# Reading a nanobody interface on a CARDB domain-containing protein

The binder covers a patch of strands and neighbouring loops on its target, a CARDB domain-containing protein. This surface is rich in threonine and small nonpolar side chains. The binder is a nanobody, whose variable loops are called CDR1, CDR2 and CDR3. All structures and outcomes here are computed: they are plausible predictions that no experiment has checked.

Target sequence: MGFICKQSNPSATTLTTLYTVPAVTETVVSTFTVCNRSATPTSFRIAIRPAGAAISNEHYLYYDVAIAGNDTFAATIGATLSTTDVVSVYATLATLTFQLFGQENAT

Starting nanobody: QVQLVESGGGLVQAGGSLRLSCAASGSSVKDNDMGWYRQAPGKQRELVAAINKDGRIKYADSVKGRFTLSRDNAKNTVYLQMNSLKPEDTAVYYCNVIKEVEYWGQGTQVTVSS

Co-folded model of the target and the binder:
């Protein structure tokens, strides 16, 4: 139970797990941020995969969203996740930092 | 590397019982959240039961009262006791460390005949 912050710097074009909801837990994700640490514009994806299901198009919350060089994207969305759901991230270039902020509640 | 070996599946008549085992290596079942999942043909894999590090267990509604998850920390093994089996329980059953849902074994087939 408690507040969480999860962080990832994925390799280019590699779908990468940012966070998996623990057993007997529900999670509210309050905010995602994506920071472009390079002057080169690029793009990102964020997906929510129910129970870790293989990636599919309906899982994407953000798909190839543009992000300018040296800029940060932020979204406060209130996503509600259940045990074993997976938040996955993808960066076109290996220059992005993803952060996830939220709260885990025991169930 | 985490390795998980599922066993104990088979063919059983409706109303029967099976006990599935999941032997883990490369990760400790006592220190991790563990899950049992199943996948029927043409369907997405679904969570059946999960146990957290503190020993709290949650079951899918469809199996509550019929299935029991347990673990043996000394053997680094988790079990799924399946009672009162129904044909709709027919699936390949998988176990996993919940944070490692990108790695799956071959699973164990459970077939419940009417």
């Amino acid at each position: 139970m408690g507040f969480i912050c999860k962080q990832s710097n994925p390799s280019a074009t590699t779908l990468t797990t940012l966070y998996t909801v623990p057993a007997v837990t529900e999670t509210v994700v309050s905010t995602f941020t994506v920071c472009n640490r390079s002057a080169t514009p690029t793009s990102f994806r964020i997906a929510i995969r129910p129970a870790g299901a293989a990636i599919s198009n309906e899982h994407y919350l953000y798909y190839d969203v543009a992000i300018a060089g040296n800029d940060t994207f932020a979204a406060t969305i209130g996503a509600t996740l259940s045990t074993t759901d997976v938040v996955s991230v993808y960066a076109t270039l290996a220059t992005l930092t993803f952060q996830l902020f939220g709260q885990e509640n025991a169930t | 590397q985490v390795q998980l070996v599922e066993s104990g599946g088979g063919l059983v008549q409706a109303g029967g019982s099976l006990r599935l085992s999941c032997a883990a290596s490369g990760s400790s079942v006592k220190d991790n959240d563990m899950g049992w999942y199943r996948q029927a043909p043409g369907k997405q894999r679904e969570l059946v039961a999960a146990i957290n590090k503190d020993g709290r267990i949650k079951y899918a509604d469809s199996v509550k009262g019929r299935f029991t998850l347990s673990r043996d920390n000394a053997k680094n093994t988790v079990y799924l006791q399946m009672n009162s089996l129904k044909p709709e329980d027919t699936a390949v059953y998988y176990c996993n460390v919940i944070k490692e849902v990108e790695y799956w074994g071959q699973g164990t087939q459970v077939t419940v005949s009417s």

Numbering runs sequentially along each chain and follows no antibody scheme.

At the start, the binder's D33, N52 and I98 gather around target A23, with D33 hydrogen bonding to its backbone. Binder N52 and R56 touch target V24, and R56 bonds to the backbone of target T107. Binder Y37, L47 and I98 rest against target T84, and binder Q44 against target A53. In CDR3, E102 reaches target T17 and R49.

Each trial edits the nanobody and is compared with the working design, the best so far.

## CDR3 and CDR2

Q: What follows from E to Y at position 102, in CDR3?

A: The variant ranks worse and is set aside. The glutamate makes a hydrogen bond to target T17 and a salt bridge with target R49, whereas with tyrosine the model cannot place the binder reliably. Exchanging that charge for a bulky ring may remove an anchor without supplying another.

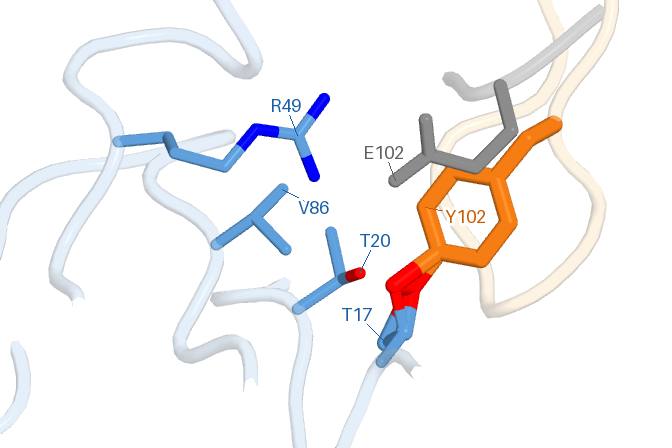
E to Y at position 102, with the old side chain gray, the new one orange, and target T17, T20, R49 and V86 blue. Throughout, dashed lines are the polar contacts of just the one model drawn; the discussion ignores those that don't recur across predictions.

Q: What about N to R at position 52, in CDR2, together with E to A at position 102?

A: The pair ranks better and becomes the working design. Binder R52 only grazes target A23, V24, T25 and E104, while A102 gives up the glutamate's polar contacts and rests against target T84.

The whole binder shifts. Its K58 bonds to the backbone of target T107, and its I98 gains target T20 and P22. Binder Y37 and L47 leave T84, and binder R56 no longer rests on V24. The new seating may explain the gain, but neither edit can be credited alone.

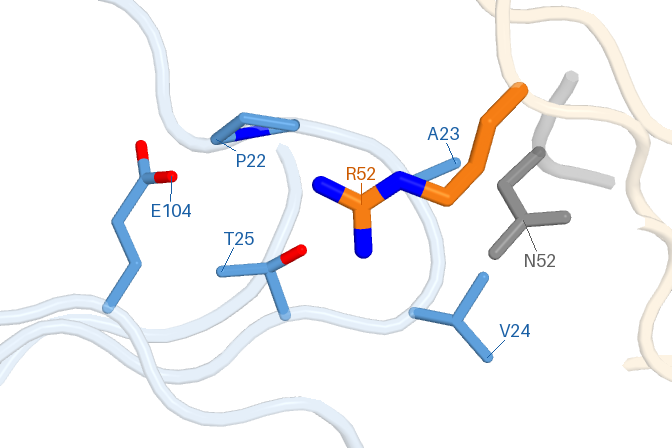
N to R at position 52, beside target P22, A23, V24, T25 and E104.

## CDR3 along the target's strands, and the flanking loops

Q: How does G in place of E at position 100, in CDR3, fare?

A: It ranks far worse. Binder E100 lies against target T17 and uses its backbone to hydrogen bond with target T17 and T20. Glycine retains those backbone groups, yet the pose becomes uncertain, suggesting that the side chain matters too.

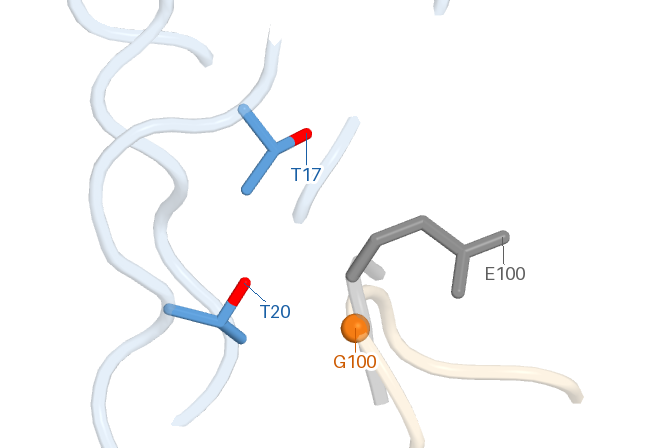
E to G at position 100, with target T17 and T20.

Q: What happens with D to G at position 33, in CDR1, plus E to R at position 100?

A: This combination ranks far worse, with no dependable pose. It removes the aspartate that bonds to the backbone of target A23 and reverses a charge beside target T17. Either edit could be responsible.

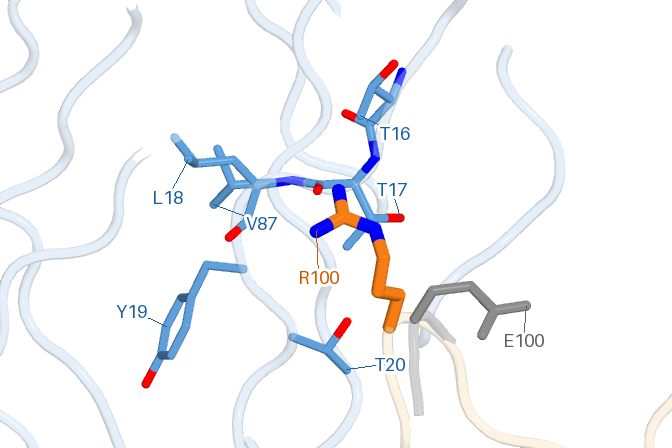
E to R at position 100, overlaid on the earlier pose near target T17, Y19 and T20.

Q: What does I to V at position 98, in CDR3, do?

A: The design ranks far worse. Binder I98 nestles against target T20, P22, A23 and T84, and with valine no clear binding arrangement emerges. Valine is just one carbon smaller, so this patch probably needs isoleucine's full reach.

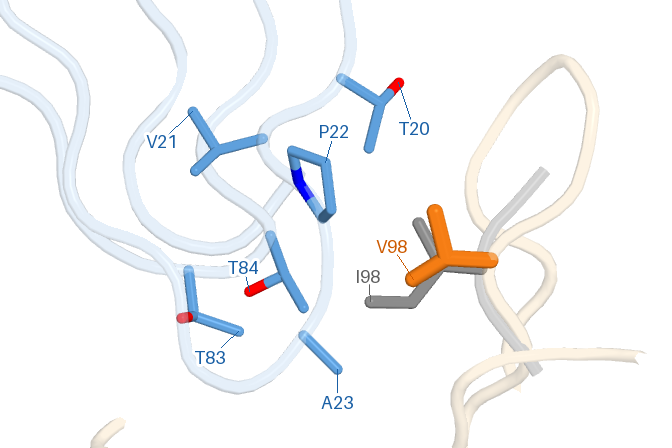
I to V at position 98, among target T20, P22, A23 and T84.

Q: And E to Q at position 100?

A: Glutamine ranks far worse, leaving the binder's placement in doubt. It has nearly glutamate's shape and could offer the same backbone bonds to target T17 and T20. The negative charge may therefore matter, although the contacts do not show why.

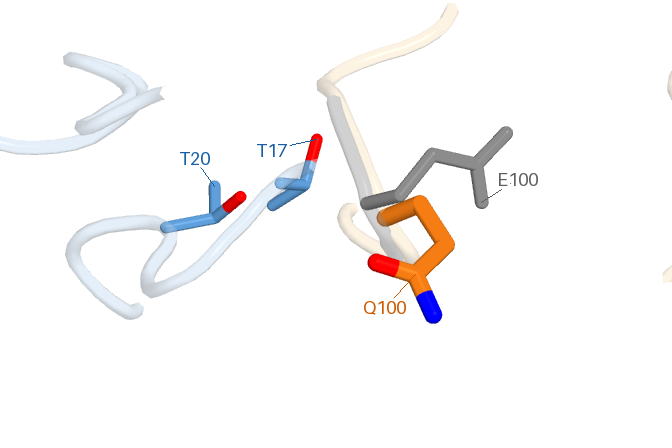
E to Q at position 100, next to target T17 and T20.

Q: How do A to R at position 50, in CDR2, and V to I at position 101, in CDR3, fare together?

A: They rank far worse. Binder A50 lightly brushes target A23 and V24, and binder V101 leans on target V86. With both enlarged, the model finds no trustworthy pose. Crowding is possible at either site.

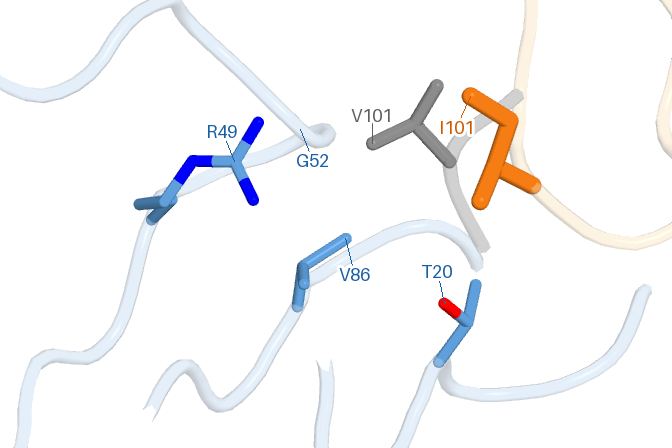
V to I at position 101, near target T20, R49, G52 and V86.

Q: What comes of D to L at position 33 with R to K at position 52?

A: The result ranks far worse, and its pose is unreliable. Lysine preserves the charge at the binder's light contact around target V24, but leucine's side chain cannot bond to the backbone of target A23. That is a plausible cause, though this trial cannot separate the edits.

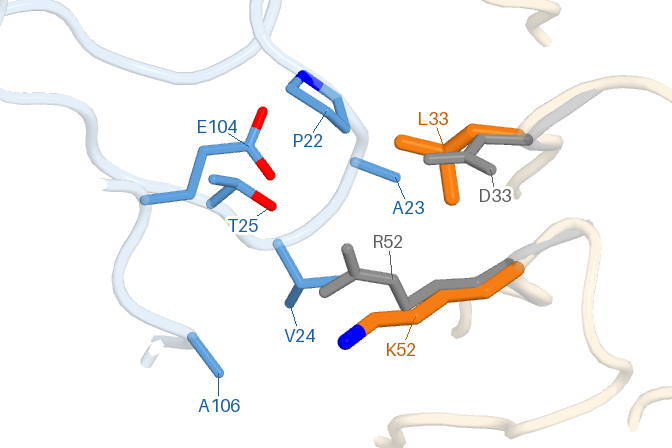
R to K at position 52 and D to L at position 33, overlaid on the earlier pose by target A23, V24 and T25.

Q: What is the effect of K to H at position 99 and E to L at position 100, both in CDR3?

A: Together they rank far worse. Binder K99 makes a backbone hydrogen bond to target T20, alongside those of E100, and the variant cannot be positioned with confidence. Losing the acid at 100 may suffice, so histidine's part is unknown.

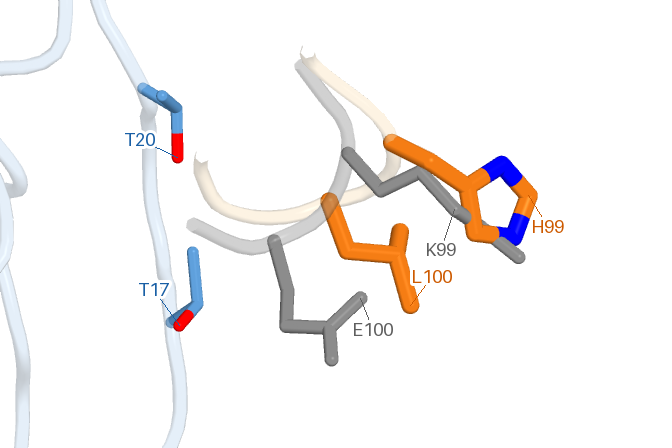
E to L at position 100 and K to H at position 99, with target T17 and T20.

Q: And K to N at position 99 with E to Q at position 100?

A: This pair also ranks far worse. Both replacements are polar, but the backbone pairing with target T17 and T20 gives way to an uncertain pose. Since Q100 does this alone, we learn only that asparagine does not rescue it.

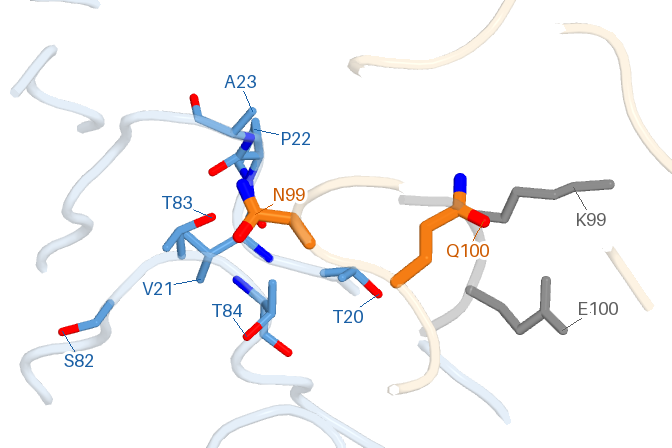
E to Q at position 100 and K to N at position 99, overlaid on the earlier pose near target T20, P22 and T84.

## CDR3 near target R49, and CDR1 and CDR2 near target A23

Q: What happens with V to D at position 101?

A: The variant ranks far better and becomes the working design. Valine offers only contact with target V86. Aspartate keeps that, hydrogen bonds to target T17 and forms a salt bridge with target R49, taking up the partners that binder E102 has in the starting design. A short acid appears well matched to this hydroxyl and positive charge.

In the binder's framework, W104 now bonds to the backbone of target A51 and lies against target T84. In exchange, binder K99 loses its bond to T20, and binder E100 lets go of T17.

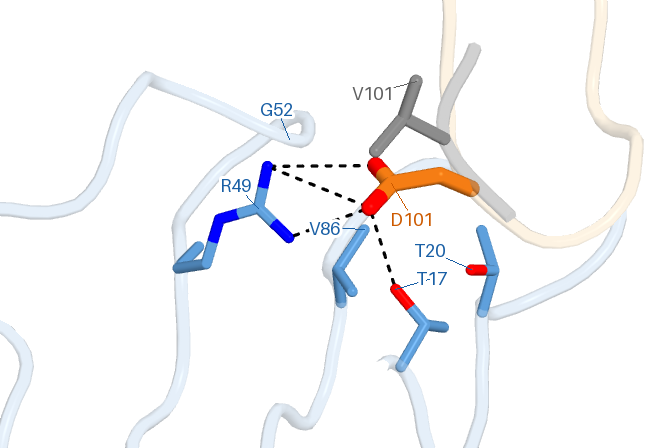
V to D at position 101, with target T17, T20, R49, G52 and V86.

Q: How about D to Y at position 33 plus D to I at position 101?

A: The design ranks far worse and has no settled pose. Isoleucine cannot make aspartate's polar contacts with target T17 and R49, while tyrosine puts a large ring beside target A23. Both may contribute.

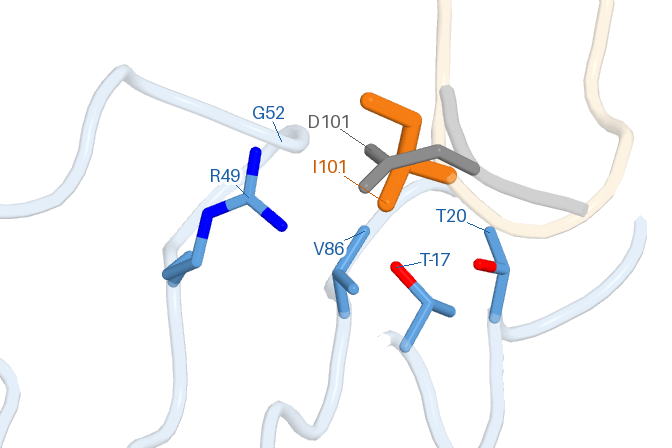
D to I at position 101, overlaid on the earlier pose beside target T17, R49 and V86.

Q: What does A to K at position 102 bring?

A: Lysine ranks far worse, and the binder's position becomes unclear. Alanine sits against target T84, where a long side chain may not fit in this pose. A positive charge near target R49 could also be unwelcome.

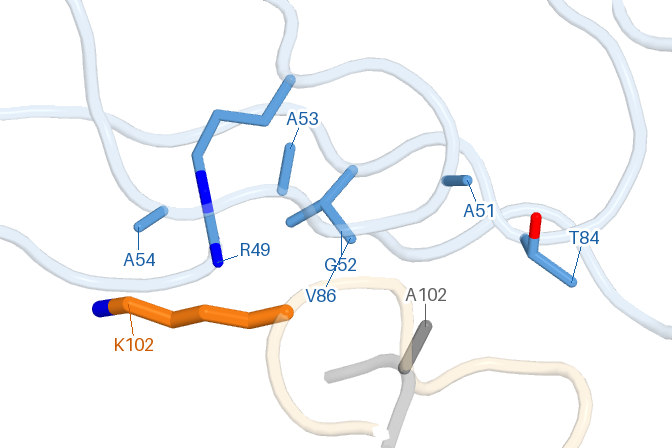
A to K at position 102, overlaid on the earlier pose near target R49, T84 and V86.

Q: How does D to E at position 101 compare?

A: It ranks far worse. Glutamate keeps the hydrogen bond to target T17, the salt bridge with target R49 and the contact with target V86, and it also presses against T17. However, binder W104 loses target A51 and T84. The extra carbon may nudge the binder enough to pull the tryptophan away.

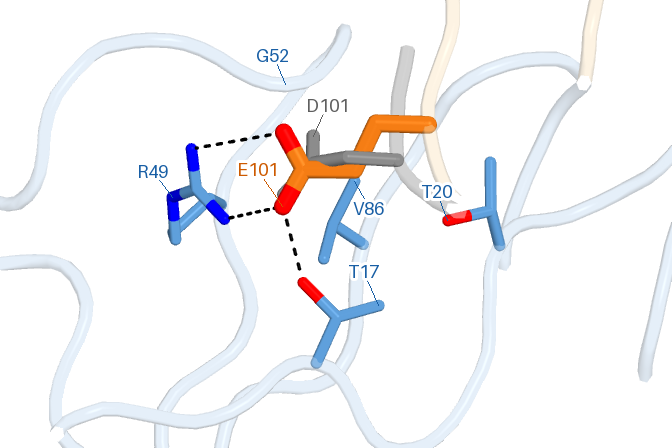
D to E at position 101, with target T17, R49 and V86.

Q: What happens with D to L at position 33 on its own?

A: This variant ranks far worse, with no convincing pose. Leucine is close to aspartate in size but cannot reproduce its hydrogen bond to the backbone of target A23. That bond likely matters, which fits the paired trials placing G, L or Y here.

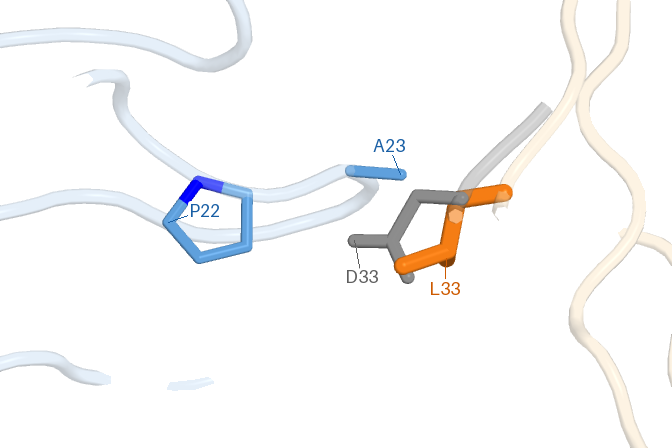
D to L at position 33, beside target P22 and A23.

Q: What about R to D at position 52?

A: Aspartate ranks far worse. Binder R52 skims target A23, V24 and T25, while D52 keeps no consistent contact with the target. Such light contacts do not explain so large a drop. An unfavorable charge near target E104 is one possibility.

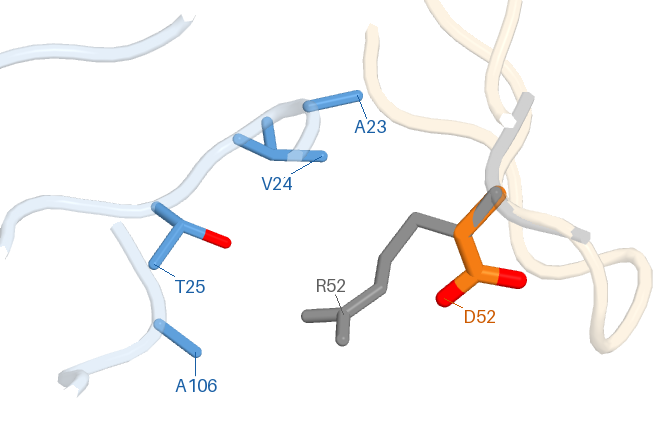
R to D at position 52, near target A23, V24, T25 and A106.

## The whole interface

The best design overall carries N to R at position 52, V to D at position 101 and E to A at position 102. It ranks far better than the start, and its predicted interface is confident.

Final nanobody: QVQLVESGGGLVQAGGSLRLSCAASGSSVKDNDMGWYRQAPGKQRELVAAIRKDGRIKYADSVKGRFTLSRDNAKNTVYLQMNSLKPEDTAVYYCNVIKEDAYWGQGTQVTVSS

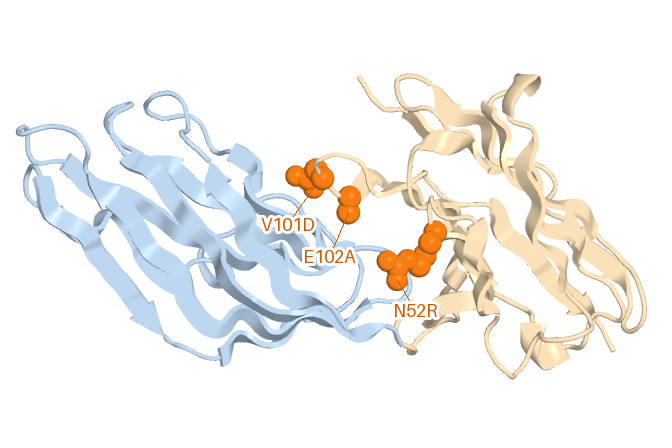
The final complex, with the target pale blue, the binder pale orange, and side chains that differ from the start as orange spheres.

The predictions favor a short acid at binder position 101, meeting target T17, R49 and V86. They favor isoleucine at 98 to cover target T20, P22, A23 and T84, and aspartate at 33 to bond with the backbone of A23. Glutamate is preferred at 100, whose backbone bonds to target T20, though it is replaced only before D101 arrives. A small alanine at 102 and arginine at 52 are favored as a pair. Binder K58, at target V24 and T107, and binder W104, at target A51 and T84, complete the interface but are never edited.

In this pose, the predictions argue against lengthening the acid at 101, shortening the isoleucine at 98, removing the acid at 33 or 100, placing lysine at 102, or placing aspartate at 52. Even conservative swaps rank far worse here, so this target appears to need the right side-chain length as well as the right chemistry.